# Mutating a nanobody against a GntR-type helix-turn-helix protein

An arginine on one of the target's helices sat at the heart of the binding site, where all three of the nanobody's complementarity-determining regions (CDRs) met. The target was an HTH gntR-type domain-containing protein from Actinomycetes, possibly a single domain of it.

Target sequence: MGEIDLDGPEPLFEQVAAAITRRIAAGTYQVGRRIPAVRAIADEFGVSQSTAEAAVRLLRERGLTRATHGRGTFVIAKPEEPAADA

Starting nanobody: ELQLVESGGGLVQAGGSLTVSCAASGFTFSTGYSGWSRQAPGKERELVAAILPGGYLVYADTVKGRFTISRDNAKNTLYLQMNSLKPEDTAMYYCAAMLSPGGRYDPNYYTYWGQGTQVTVSG

Computed backbone of the complex, before any changes:
Amino acid sequence: MGEIDLDGPEPLFEQVAAAITRRIAAGTYQVGRRIPAVRAIADEFGVSQSTAEAAVRLLRERGLTRATHGRGTFVIAKPEEPAADA
Amino acid sequence: ELQLVESGGGLVQAGGSLTVSCAASGFTFSTGYSGWSRQAPGKERELVAAILPGGYLVYADTVKGRFTISRDNAKNTLYLQMNSLKPEDTAMYYCAAMLSPGGRYDPNYYTYWGQGTQVTVSG
């Protein structure tokens, strides 16, 4: 809930995807392990199932996760932090 | 109109280096997703490297340690520095950006692709 600005202009599905990305980068969801199912994501963030589905699709297309038919969505890459000098 | 134009591809010897570039017009790279994918003949397009919102970097395992993605926001240009090139890196390299122009509840986004630049690694 605190990771999402429900009153802000940024699309909710982007905010959900960003939150999950931060969790993967922090090691909360490790490479080779599942992220929560779409329904659980929707419940946690207080967003529609359609919004949670879009966030999961975005994570997959950005190369962070892979869906496995019938077995959930698994983390396949850990994002690297950018160089601090910029 | 929104455009992505890749350049810098060519023929290079194995072990060599090459930088490819992607210039954007009609939008700015500065805060969104942008990245490089590649496709070899008869293969599916695969993600090579990307810069995510928040500045996080993603690399395919096959290129990690050899390729570096970067972005120059003043020039609105995305780069891929490719070192220690192998014949397996031979592919058409495509620049991509994702835009989400809709409002707060709109789950739609659009991926824009360039025309690609060919990288061929011999030897």
């Amino acid at each position: 809930m605190g990771e999402i600005d429900l009153d802000g202009p940024e699309p909710l599905f982007e905010q959900v995807a960003a939150a999950i990305t931060r969790r993967i980068a922090a090691g909360t969801y490790q490479v080779g392990r599942r992220i929560p199912a779409v329904r659980a994501i929707a419940d946690e963030f207080g967003v529609s199932q359609s919004t949670a589905e879009a966030a999961v699709r975005l994570l997959r297309e950005r190369g962070l996760t892979r869906a496995t038919h019938g077995r959930g969505t698994f983390v396949i890459a850990k994002p690297e932090e950018p160089a601090a000098d910029a | 109109e929104l455009q992505l134009v890749e350049s810098g591809g060519g023929l290079v010897q194995a072990g060599g280096s090459l930088t490819v570039s992607c210039a954007a017009s009609g939008f700015t790279f500065s805060t969104g997703y942008s990245g490089w994918s590649r496709q070899a003949p008869g293969k599916e397009r695969e993600l090579v490297a990307a810069i995510l919102p928040g500045g996080y970097l993603v690399y395919a395992d096959t290129v990690k340690g050899r390729f570096t993605i970067s972005r120059d926001n003043a020039k609105n240009t995305l780069y891929l520095q490719m070192n220690s090139l192998k014949p397996e890196d031979t592919a058409m390299y495509y620049c991509a950006a994702m835009l989400s122009p809709g409002g707060r509840y709109d789950p739609n986004y659009y991926t824009y692709w360039g025309q690609g630049t060919q990288v061929t690694v011999s030897g």

All structures here were predicted, and every binding outcome came from scoring their interfaces, not from measurement. Residues are numbered sequentially along each chain, not by an antibody scheme.

That arginine, Arg62, lay against the binder's Tyr33, Leu52, Pro53 and Met98. On one side, CDR2 met the helix bearing target Arg22 and the tail around Pro79. On the other, CDR3 reached from target Glu61 across Phe13 to the N-terminal loop. The starting nanobody served as the first lead.

1. The first design carried G54V in CDR2, where the glycine had only grazed target Pro82. Predicted binding was much weaker than for the current lead. No reliable pose emerged, so contacts could not explain the loss. A branched side chain may have crowded the turn or prevented a backbone shape that glycine allows.

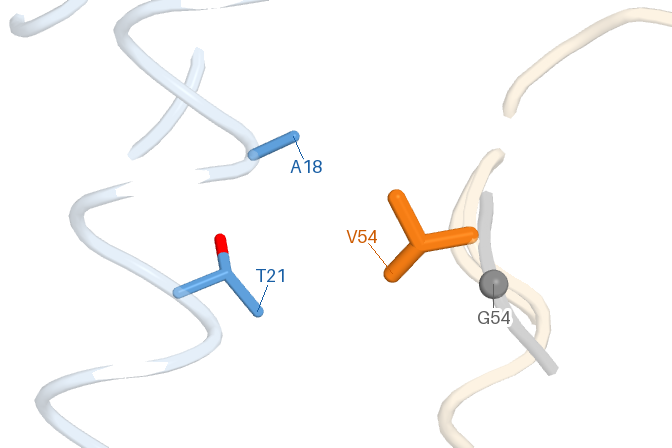
G54V near target Ala18 and Thr21, with the old residue in gray, the new one in orange and the target's residues in blue. Dashes in these pictures mark polar contacts in a single prediction; the text counts only contacts that most of the models share.

2. Y33S in CDR1 was paired with S100K in CDR3. Tyr33 had rested on target Arg62, while Ser100 had touched target Phe13 and hydrogen-bonded to Glu14. The pair was predicted to diminish binding sharply. Ser33 hardly reached Arg62, and Lys100 formed a salt bridge with Glu14 but left Phe13. The new charge pair apparently could not make up for the lost packing, though either mutation could have been responsible.

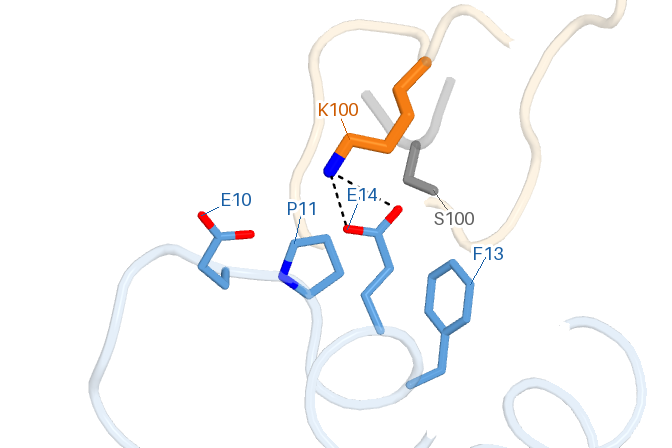
S100K beside target Glu10, Pro11, Phe13 and Glu14.

3. Next came L52I and Y109F. Leu52 had contacted target Arg62 and Leu64, and Tyr109 had lain against target Phe13, Leu58 and Glu61, hydrogen-bonding to the last. The design was about level by the score and was not kept. Ile52 retained only Arg62, while Phe109 preserved the ring's packing and added target Arg57. This suggested that the tyrosine hydroxyl was dispensable.

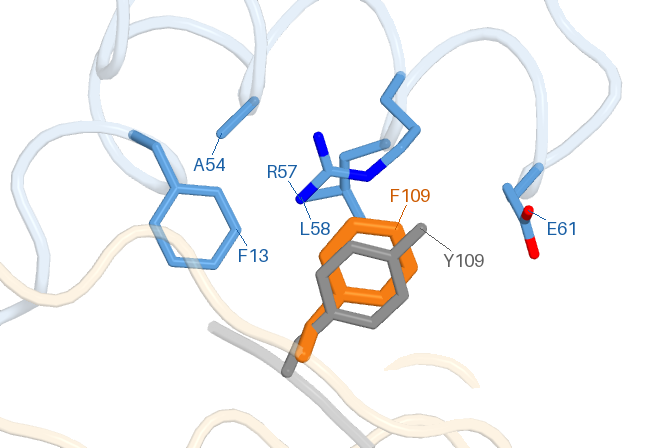
Y109F among target Phe13, Arg57, Leu58 and Glu61.

4. L52W and Y56H both altered CDR2. Leu52 had touched target Arg62 and Leu64, and Tyr56 had sat between a target helix (Thr21, Arg22, Ala25) and the tail (Pro79, Glu81). This design was far inferior by the score and could not be placed on the target with confidence. Added bulk at 52, a smaller ring at 56, or both may have spoiled the fit.

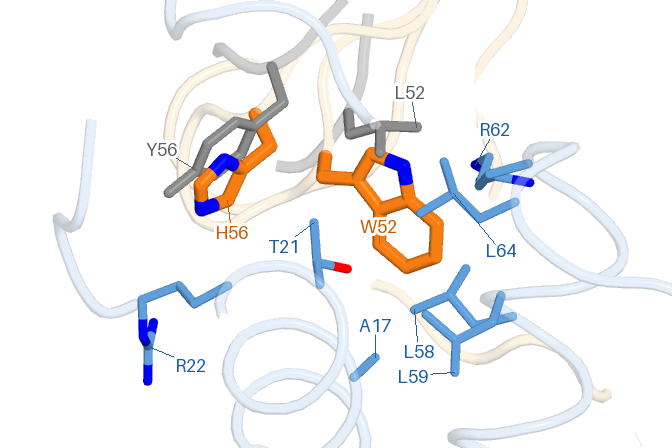
L52W and Y56H with target Thr21, Arg22, Arg62 and Leu64.

5. Y56H was then made alone, replacing the tyrosine that spanned the target's helix and tail. Predicted binding was again much weaker, with no dependable pose. The histidine was therefore enough to cause a large loss without Trp52. Its smaller, more polar ring probably could not fill the space between target Arg22 and Pro79.

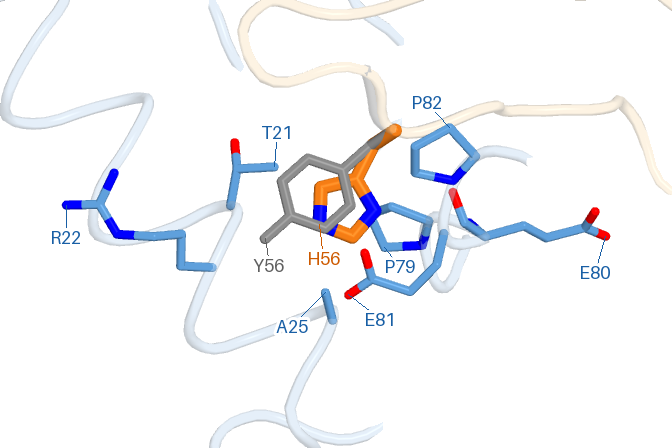
Y56H laid onto the current lead's pose, near target Arg22, Ala25, Pro79 and Glu81.

6. This design combined Y59R with G102Y. Tyr59 had leaned on target Glu80, and Gly102 had just brushed target Pro11. Together the mutations were predicted to weaken binding. Arg59 made a salt bridge with Glu80, but Tyr102 found no lasting partner. Binder Leu47 gained target Arg62, while contacts with target Glu61, Pro79 and Glu81 were lost. Exposed salt bridges compete with water, which may be why this one did not offset the other changes.

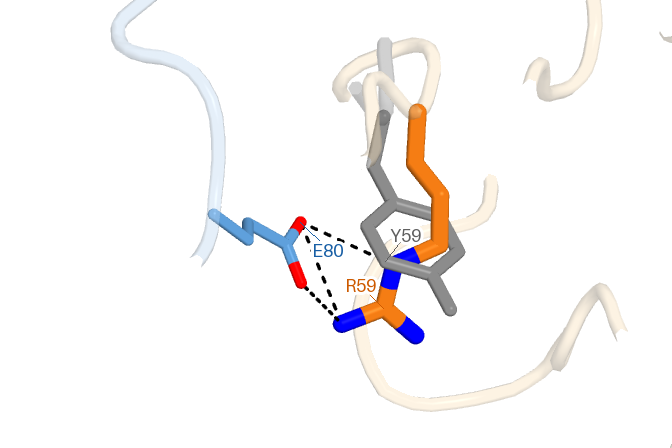
Y59R next to target Glu80.

7. M98I and D106S were made in CDR3. Met98 had packed against target Glu61 and Arg62, whereas Asp106 had only skimmed target Pro11 and Phe13. Predicted binding was stronger, and the design became the current lead. Ile98 also reached target Leu58, Ser106 stayed peripheral, and binder Thr111 replaced Tyr109 as the hydrogen-bond partner of Glu61. The stiffer isoleucine may have fitted the helix better, or removing a negative charge may have helped against an acidic target. The two effects were not separated.

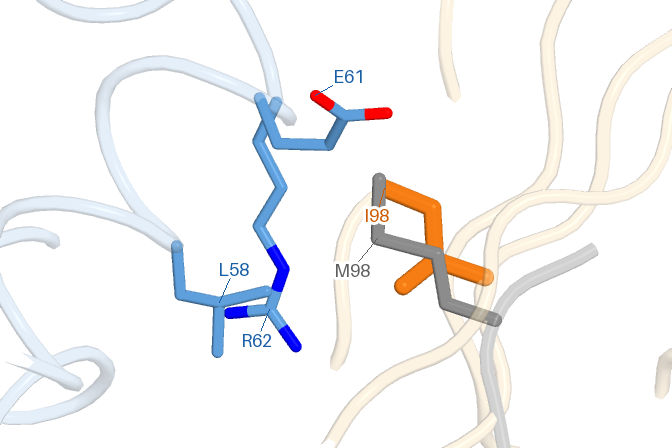
M98I facing target Leu58, Glu61 and Arg62.

8. The new lead received L52F and T111I. Here Leu52 had touched target Leu64 and Pro79, and Thr111 had hydrogen-bonded to target Glu61. The result was inferior by the score. Phe52 reached target Thr21, Leu59, Arg62 and Leu64, but binder Pro53 and Ile98 both came off Arg62. Ile111 touched Glu61 with no hydroxyl to offer it. The larger ring may have displaced its neighbors, and the missing hydrogen bond may have added to the cost.

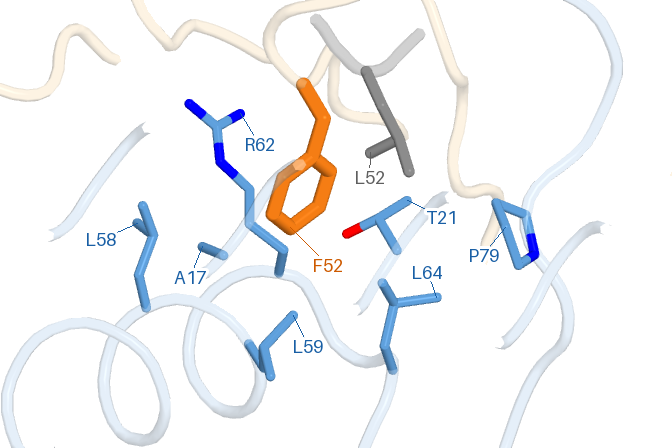
L52F among target Thr21, Leu59, Arg62 and Leu64.

9. G55H and Y56W changed adjacent CDR2 positions. Gly55 had lightly touched target Pro82, and Tyr56 had contacted target Arg22, Ala25, Pro79, Glu81 and Pro82. Predicted binding was essentially unchanged, so the current lead stayed. His55 remained at the margin, while Trp56 still spanned helix and tail. Set beside Y56H, this suggested that position 56 needed a large aromatic ring, though not necessarily tyrosine.

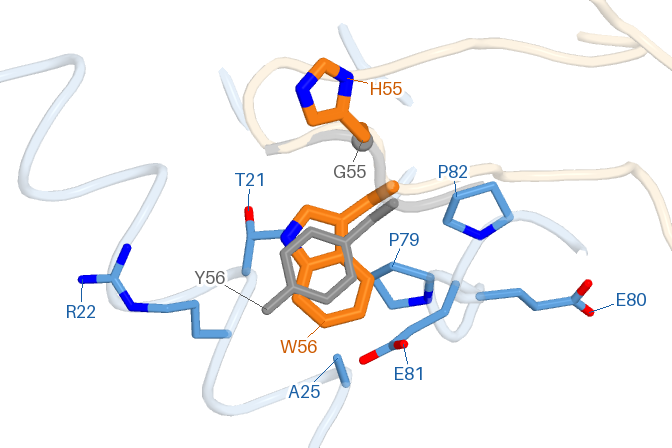
G55H and Y56W with target Arg22, Ala25 and Pro79 through Pro82.

10. G55Q was combined with Y109I. Gly55 had scarcely met target Pro82, whereas Tyr109 had covered target Phe13, Arg57, Leu58 and Glu61 and hydrogen-bonded to the Arg57 backbone. The mutations were predicted to diminish binding. Gln55 stayed marginal, and Ile109 lost both Glu61 and the hydrogen bond. Despite new contacts elsewhere, a branched side chain seemed a poor substitute for the flat ring, although a cost from Gln55 could not be excluded.

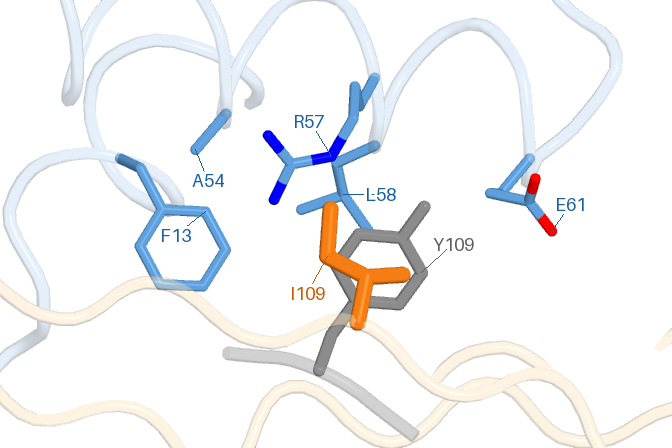
Y109I beside target Phe13, Arg57, Leu58 and Glu61.

11. The single mutation V58L lengthened a CDR2 side chain that had rested on target Pro79. This design was superior by the score and became the current lead. The binder's new leucine kept Pro79 and extended to target Leu64 and Ala77, although binder Ile98 slipped off Arg62. With no second mutation involved, the gain belonged to leucine, most likely because it covered more of this nonpolar patch.

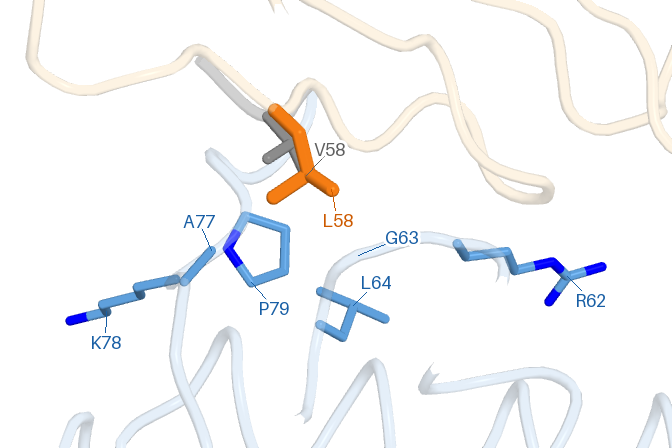
V58L near target Leu64, Ala77 and Pro79.

12. G102Y returned, this time with Y109H. Gly102 had grazed target Pro11, and Tyr109 had packed against target Phe13, Arg57, Leu58 and Glu61. Predicted binding was far weaker. Tyr102 again made no stable contact, and His109 no longer touched Phe13. A small polar ring probably suited that hydrophobic surface poorly, but losing the glycine could also have strained CDR3.

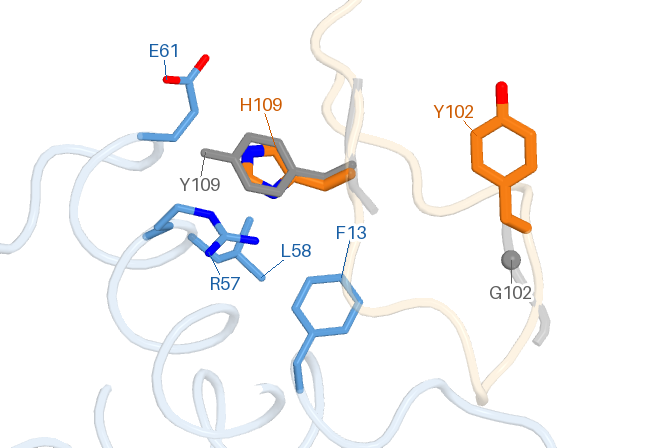
G102Y and Y109H with target Phe13, Arg57, Leu58 and Glu61.

13. Y105N and Y109P replaced two CDR3 tyrosines. Tyr105 had lain on target Leu12, and Tyr109 on the patch between target Phe13 and Glu61. By the score, the design was greatly inferior. Asn105 had no consistent partner, Pro109 lost Glu61, and binder Ser100 and Arg104 gave up some packing as well. Removing both rings while constraining the backbone with proline may have unsettled the whole loop.

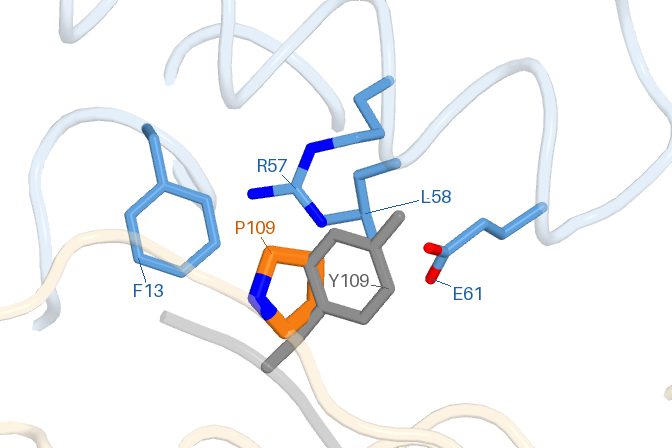
Y109P opposite target Phe13, Arg57, Leu58 and Glu61.

14. P101G was tried with Y109F. Pro101 had made no sustained contact with the target, while Tyr109 had occupied its usual patch beside target Phe13. Predicted binding hardly moved, and neither mutation was carried forward. Gly101 also stayed clear of the target, and Phe109 kept the tyrosine's partners. Binder Ser100 lost packing while Ile98, Arg104 and Pro107 gained contacts, changes that may have balanced out.

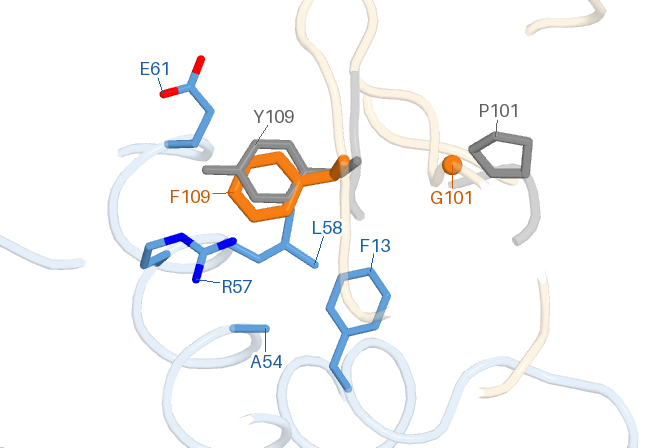
P101G and Y109F with target Phe13, Ala54, Arg57, Leu58 and Glu61.

15. P107V was the next partner for Y109F. Pro107 had only brushed target Phe13, Ala54 and Arg57, and Tyr109 had covered target Phe13, Arg57, Leu58 and Glu61. The pair was predicted to boost binding, and both mutations passed into the current lead. Val107 settled against target Ser50 and Ala54, its backbone hydrogen-bonding to Arg57. Phe109 held the same patch, and binder Ile98 regained Arg62. Since designs 3 and 14 had carried Y109F with little net effect, closer packing by valine was the likelier cause, though it was never tested alone.

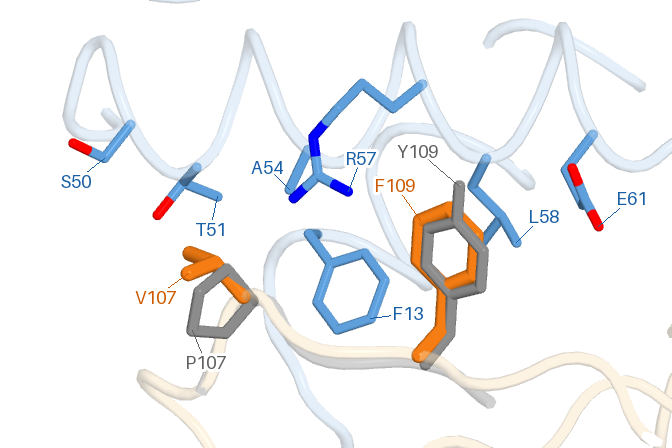
P107V and Y109F along target Ser50, Ala54, Arg57 and Glu61, with Phe13 nearby.

16. R104Y changed a CDR3 residue that had hydrogen-bonded to the backbones of target Leu6 and Asp7, packed against Asp7 and Leu12, and paired its own backbone with that of Leu12. The design was comparable to the current lead by the score and was not adopted. Tyr104 kept only the packing and backbone bond with Leu12. The arginine's extra bonds to the probably flexible N-terminal loop thus seemed to add little.

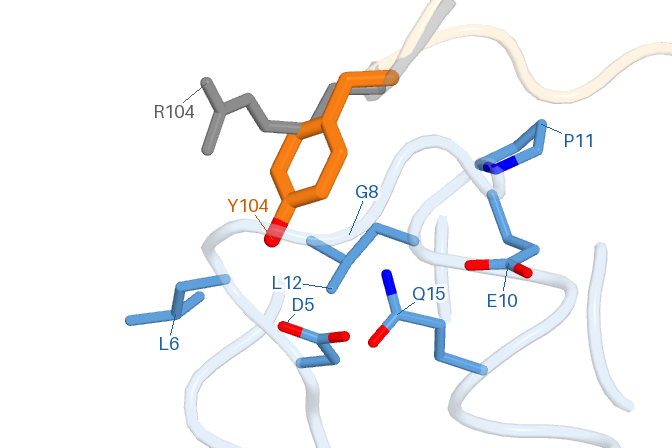
R104Y near target Leu6, Glu10, Pro11 and Leu12.

17. Y56D was combined with V107F. Tyr56 had bridged target Arg22 and Ala25 to the tail, and Val107 had engaged target Ser50, Ala54 and Arg57. The mutations were predicted to weaken binding severely, and no trustworthy pose was obtained. Losing the large ring at 56 was a plausible cause, given design 5, and aspartate may also have been repelled by target Glu80 and Glu81. Crowding by Phe107 remained possible too.

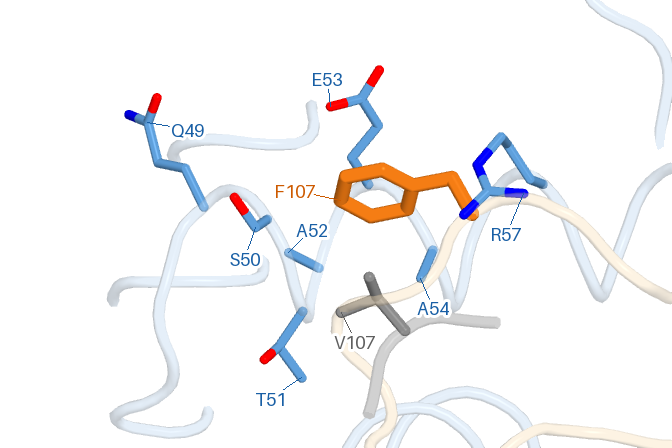
V107F laid onto the current lead's pose, beside target Ser50, Ala54 and Arg57.

Design 15 was the best overall, carrying V58L, M98I, D106S, P107V and Y109F. Its predicted binding was far stronger than that of the starting nanobody, and its interface was modelled with confidence.

Final nanobody: ELQLVESGGGLVQAGGSLTVSCAASGFTFSTGYSGWSRQAPGKERELVAAILPGGYLLYADTVKGRFTISRDNAKNTLYLQMNSLKPEDTAMYYCAAILSPGGRYSVNFYTYWGQGTQVTVSG

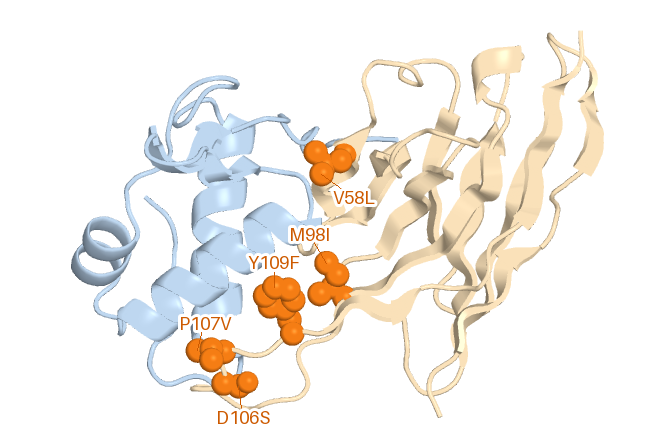
The final complex, with the target in pale blue, the binder in pale orange and the side chains that differ from the start as orange spheres.

Against this target, the predictions favored close nonpolar packing from both CDR2 and CDR3. In CDR2, that meant a large aromatic at binder position 56, tyrosine or tryptophan, between the target's helix and tail, and leucine at 58 against target Leu64 and Pro79. In CDR3, it meant phenylalanine or tyrosine at 109, reaching from target Phe13 to Glu61. Compact branched residues, Ile98 and Val107, lay along the same target helix, though each had arrived with a second mutation.

The favored design also kept binder Tyr33 on target Arg62, Tyr105 on Leu12, and the small hydroxyl side chains of Ser100 and Thr111 bonded to Glu14 and Glu61. Backbone hydrogen bonds from binder positions 57 and 104 to target Glu80 and Leu12 secured the edges, with either arginine or tyrosine accepted at 104.

The predictions most directly disfavored valine in place of binder Gly54 and histidine at 56. Evidence from paired mutations also argued against bulky rings at 52 or 102, aspartate at 56, smaller or non-aromatic residues at 109, and giving up existing packing for a surface salt bridge.